Side-chain swaps in a minibinder against a Saprospirales transcription elongation factor

The starting design is a helical minibinder of 70 residues, modelled lying across two neighbouring surfaces of a transcription elongation factor from a Saprospirales bacterium. All structures and binding outcomes described here are computed, and none was measured in a laboratory.

Target sequence: MKRNPKKEIFDACVKRQEELIDNFTNEIETVEKEMNDRDNMPSQTDHNPAAEQLAMYNELKKELEFLKYEMRVLEELDIEKEYTEVAPGAVVVTDKRTFFVCVSIEEVGISGDKKVFGLSTEAPIYASMKGKKKGEDFQFRSYHYKVLDVY

Starting design: MPSLEEISPEEARRRAEALARRLMARNPERARELLEEFGERLDNRGPFAKRGGKAAFLQFLVEYRRAARE

Binder helix 2 sets F48 among target R97, F99, L119 and I125, while its R41 and R45 pair with target E106. In the loop that follows, R51 reaches target E63 and F66. Helix 3 runs along the target's helices, with L58 and V62 against target F24, and K54, R65 and R69 forming salt bridges to target glutamates. Swaps always refer to the binder. Each trial is compared with the current lead, which at first is the starting design.

1. R51->M is expected to give a much weaker binder. Arginine forms a salt bridge with target E63 and lies against target F66, whereas the variant cannot be placed reliably on the target. Methionine is long but uncharged, so losing a polar partner for E63 is a plausible cause.

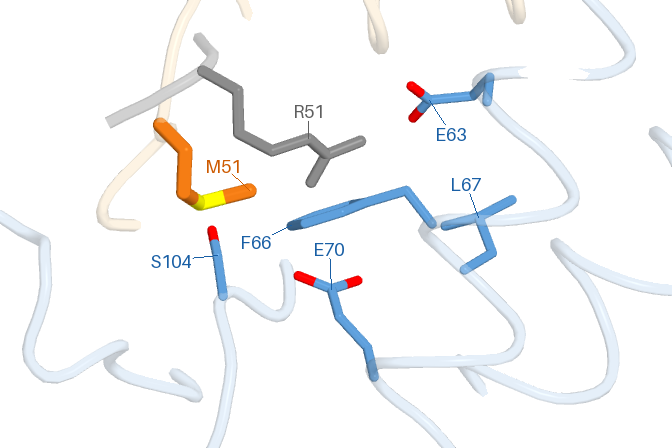
R51->M, overlaid on the earlier pose near target E63 and F66, with the old side chain gray, the new one orange and target residues blue. In every panel, a dashed line is a polar contact in that particular model; a bond that most other predictions lack is treated as absent in the text.

2. With P2->E, R51->S and Q59->W, the design is expected to be a weaker binder. Serine loses the contacts with target E63 and F66. Tryptophan gives up glutamine's hydrogen bond to target E106 and only grazes target L20 and F24. Either loss could matter, while position 2 has no lasting contact before or after.

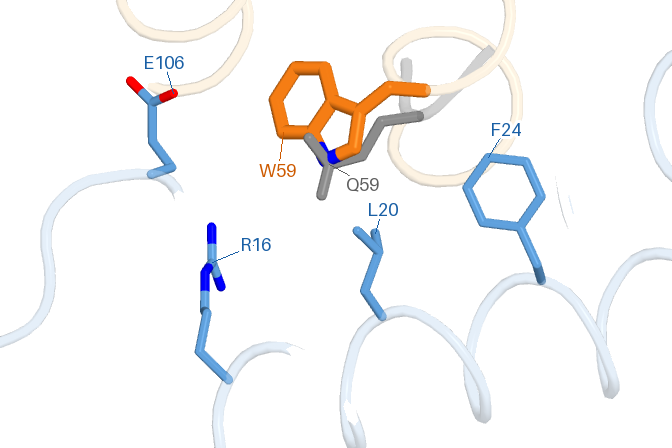
Q59->W beside target L20, F24 and E106.

3. K50->P is expected to leave binding about the same. The lysine's contact with target E122 disappears, as does that of binder P47 with target F140, suggesting that neither contributes much here. The swap is not kept.

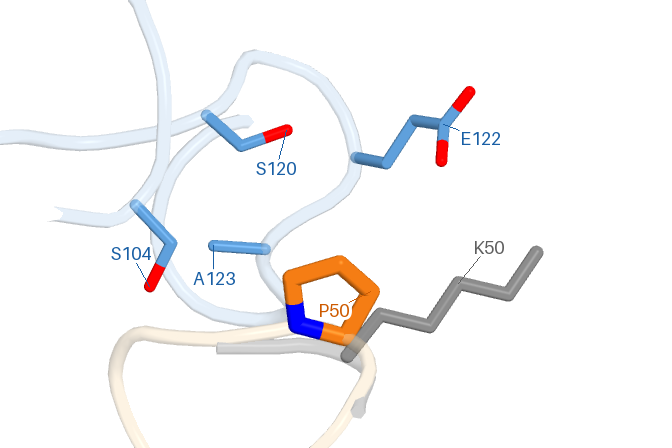
K50->P beside target S120, E122 and A123.

4. Combining N44->Y, K50->Y, L58->W and V62->L is expected to make a much weaker binder. Originally N44 touches target F117, K50 touches target E122, and L58 and V62 both meet target F24. The variant has no dependable bound arrangement. Every replacement is larger, so crowding is possible, but no single swap can be blamed.

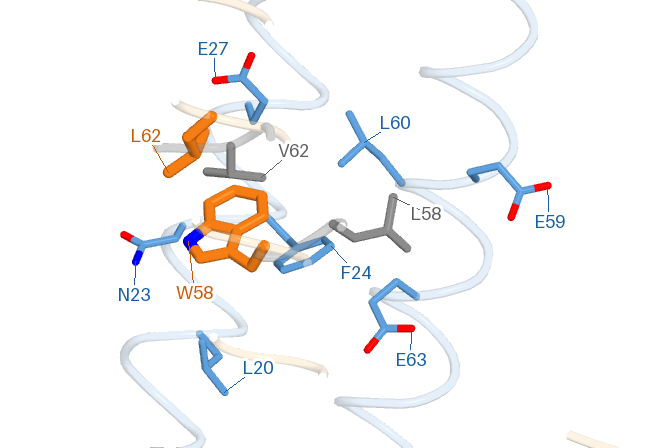
L58->W and V62->L among target N23, F24, E27, E59 and E63.

5. The design carrying M24->A, P47->I, K50->P and L61->Y is expected to be a stronger binder. I47 keeps target F140, adds target I125 and forms a backbone hydrogen bond with it; unlike proline, isoleucine has a backbone NH to donate. Y61 extends from target M56 to L60, P50 rests against target S120 and E122, and position 24 stays off the interface. Since K50->P alone changes little, position 47 is a plausible contributor, though it is not isolated. All four swaps enter the current lead.

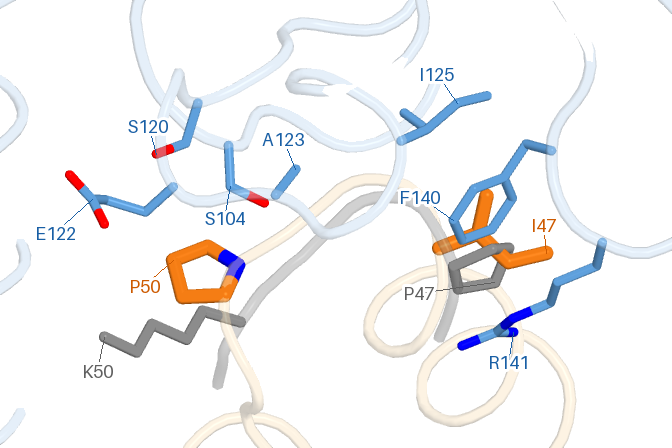
P47->I and K50->P near target S120, E122, I125 and F140.

6. Q59->F, V62->Y and R69->K together are expected to yield a much weaker binder. F59 adds target F24 to its contact with L20, but Y62 loses F24 while hydrogen bonding to target N23. K69 leaves target E27 and T30 to pair with E34. Tyrosine may be too large for the valine's place, although the shifted salt bridge could also matter.

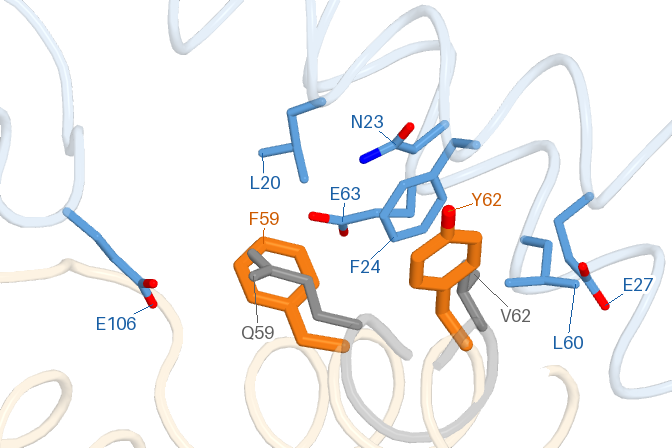
V62->Y and Q59->F near target L20, N23, F24 and E27.

7. Q59->I alone is expected to produce a stronger binder. In the current lead, glutamine touches target L20 and no longer hydrogen bonds to target E106. Isoleucine meets both target L20 and F24, a nonpolar patch that probably prefers a hydrocarbon to an amide. Binder M1 also gains contact with target E122. The swap is carried forward.

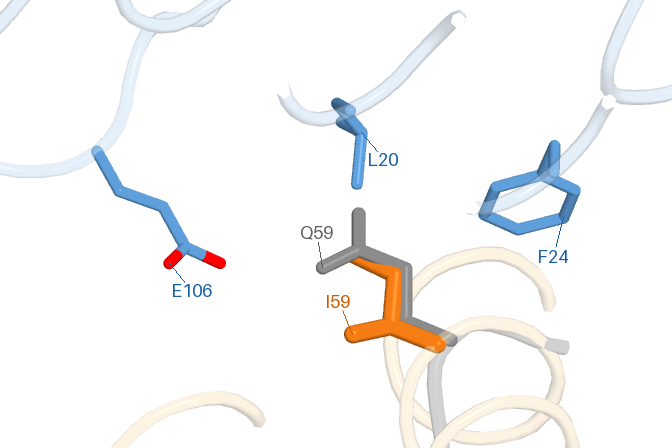
Q59->I beside target L20, F24 and E106.

8. With R41->E, G46->I, I59->R and Y61->L, a weaker binder is expected. E41 turns a salt bridge with target E106 into a meeting of negative charges, and R59 brings a charge to nonpolar target L20 and F24. Both are likely costs. L61 loses target L60, while I46, like glycine, only brushes target P124 and R141.

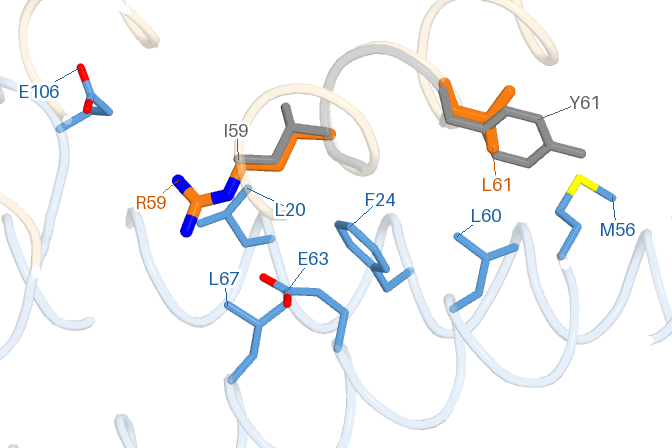
I59->R and Y61->L near target L20, F24, M56 and L60.

9. The F48->M variant is expected to be a weaker binder. Methionine retains target F99, F117 and L119 but loses R97 and I125, and several contacts of the binder's N-terminus lapse. The flexible chain probably fills this largely hydrophobic site less well than the ring.

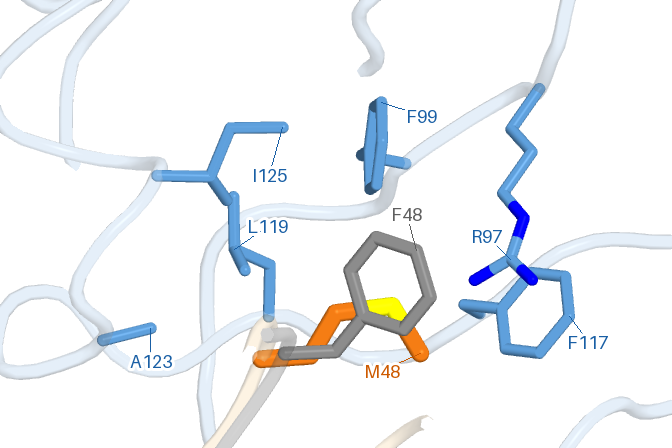
F48->M among target R97, F99, F117, L119 and I125.

10. E5->Q, F48->Y and R65->K are expected to result in a weaker binder. Tyrosine keeps the ring's contacts and adds a hydrogen bond to target R97. Lysine loses arginine's salt bridges to target E27 and E34, and position 5 remains unengaged. The lost charge pairs may explain the result, but a cost of burying the hydroxyl cannot be excluded.

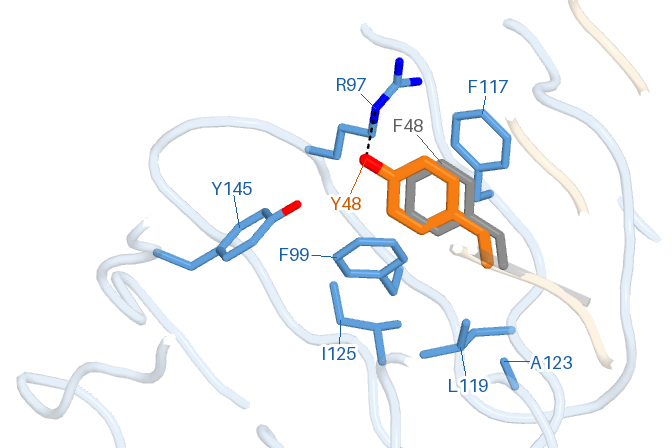
F48->Y among target R97, F99, F117 and L119.

11. After S3->D, the design is expected to bind about as well as before. Neither residue makes a persistent target contact from this loop position, and the current lead is unchanged.

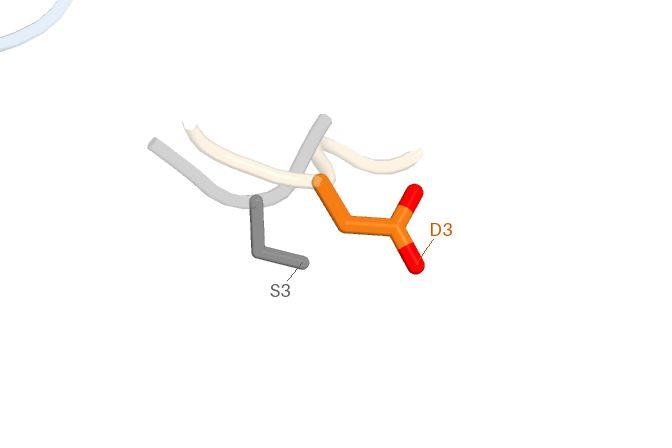
S3->D, with no target residue near enough to be drawn.

12. R45->L, F48->I and R51->H are expected to make a stronger binder. I48 keeps target F99, F117 and L119, exchanges R97 and I125 for S104 and I105, and forms a backbone hydrogen bond with target S120. H51 hydrogen bonds to target E63 and stays against F66, while L45 touches target E106 without the former salt bridge. Binder N44 gains a hydrogen bond to target R97, and I47 loses its bond to target I125. The segment appears to settle into a better fit, though the credit cannot be divided. All three swaps join the current lead.

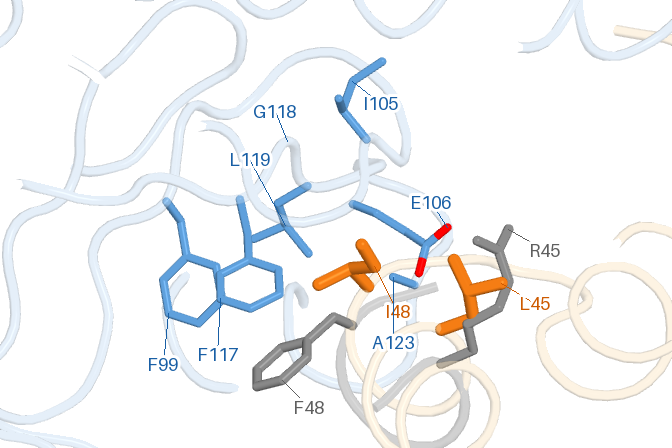
F48->I and R45->L near target F99, I105, E106, F117 and L119.

13. The variant with I48->R, P50->I and R66->H is expected to be a much weaker binder. R48 retains only target F117 and loses the backbone bond to target S120, probably because a charged group suits this site poorly. I50 also leaves target F66 and E122, and H66 gives up a hydrogen bond to target N23.

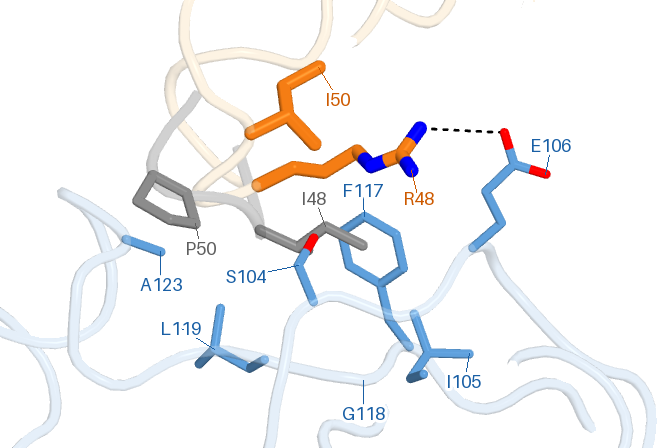
I48->R and P50->I near target S104, I105, F117 and L119.

14. Y61->L is expected to give a binder of similar strength. Leucine keeps target M56 but loses L60, while binder R65 gains M56. The aromatic ring therefore seems dispensable, although the current lead retains Y61.

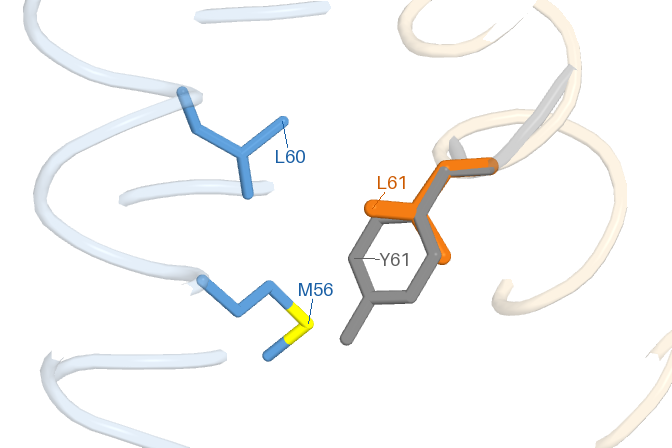
Y61->L beside target M56 and L60.

15. From G46->E, I48->L and R65->F, a much weaker binder is expected. E46 touches target F140 but loses glycine's backbone hydrogen bond to target R141. L48 leaves target F99, I105 and L119, and its backbone bonds to target S104 instead of S120. F65 cannot form the salt bridges to target E27 and E34. Any of these changes could contribute.

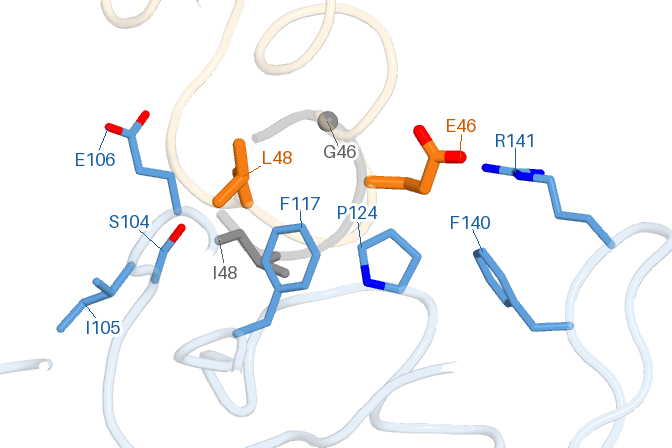
I48->L and G46->E near target S104, F117, F140 and R141.

16. A49->H, P50->L, K54->P and R69->M are expected to produce a much weaker binder. H49 gains target F66 as L50 loses it. P54 and M69 remove salt bridges to target E59 and E27, respectively, and N-terminal contacts fall away. The missing charge pairs are likely costs, and proline may also disturb helix 3.

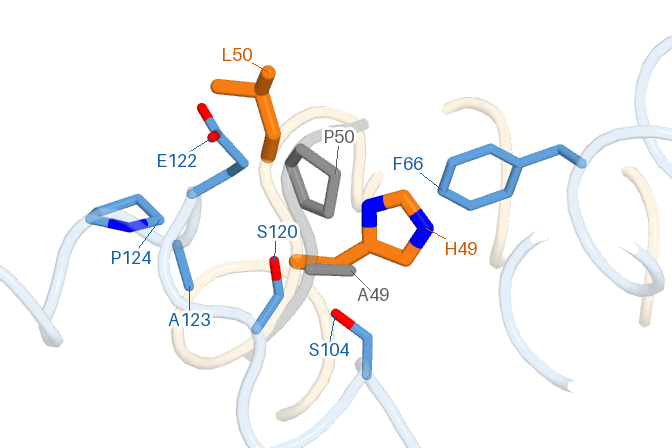
P50->L and A49->H near target F66, S104 and E122.

17. With I48->L, R65->N and R66->Y, the design is expected to be a much weaker binder. L48 holds only target F99 and F117, hinting that shape matters here as well as hydrophobicity. N65 replaces its salt bridges with a hydrogen bond to target E27, and Y66 bonds to the backbone of target N23. A new salt bridge from binder R69 to target E34 apparently does not compensate.

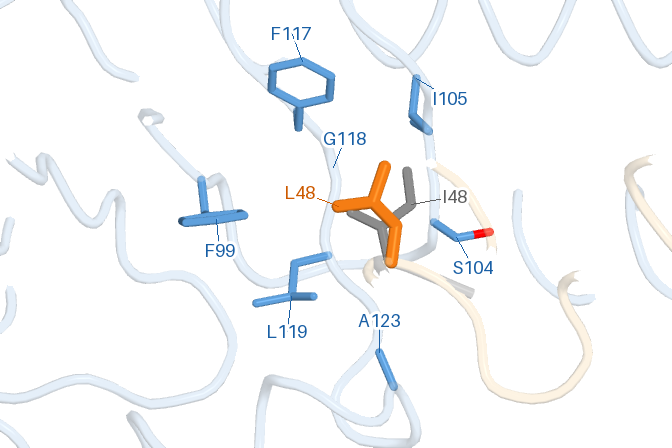
I48->L among target F99, I105, F117 and L119.

18. M1->V, I59->L and Y61->R are expected to give a weaker binder. V1 keeps target Y69 but loses E122, L59 retains target L20 and F24, and R61 trades target L60 for a salt bridge with E59. These modest contact changes do not clearly explain the outcome.

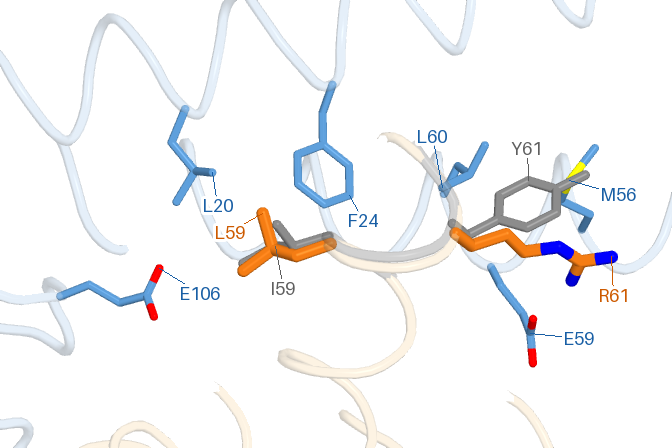
I59->L and Y61->R near target L20, F24, M56, E59 and L60.

The best design overall comes from trial 12 and is expected to be a much stronger binder than the start, with a confidently predicted interface. It carries M24->A, R45->L, P47->I, F48->I, K50->P, R51->H, Q59->I and L61->Y.

Final design: MPSLEEISPEEARRRAEALARRLAARNPERARELLEEFGERLDNLGIIAPHGGKAAFLIFYVEYRRAARE

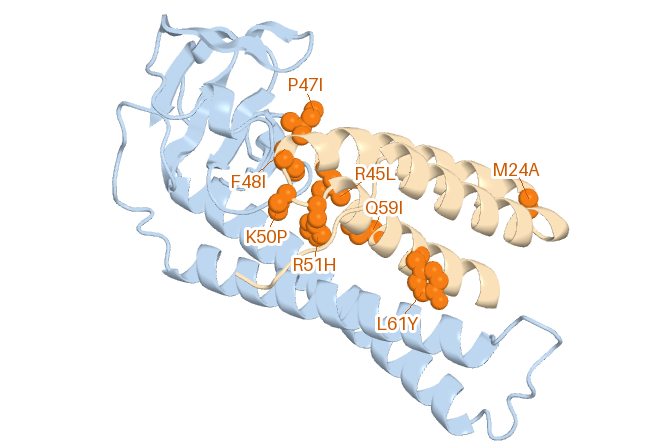
The final complex, with the target pale blue, the binder pale orange and side chains that differ from the start as orange spheres.

The predictions favor a binder that anchors the end of helix 2 through nonpolar side chains and backbone hydrogen bonds. In the best arrangement, I48 sits among target F99, I105, F117 and L119, I47 covers target I125 and F140, and G46 bonds to target R141. Position 51 appears to need a residue such as histidine or arginine that both engages target E63 and lies against F66.

Along helix 3, the predictions favor isoleucine at 59, flanked by L58 and V62, over the patch around target L20 and F24. The best design also keeps the positive charges of K54, R65 and R69 opposite target E59, E27 and E34, and of R41 on helix 2 opposite target E106. Position 61 accepts tyrosine or leucine.

Single swaps argue against methionine at 48 or 51. Less certainly, because the evidence comes from combined swaps, the predictions disfavor leucine or arginine at 48, bulky aromatics at 58 and 62, a charge at 59, an acid at 41, and loss of the salt bridges along helix 3.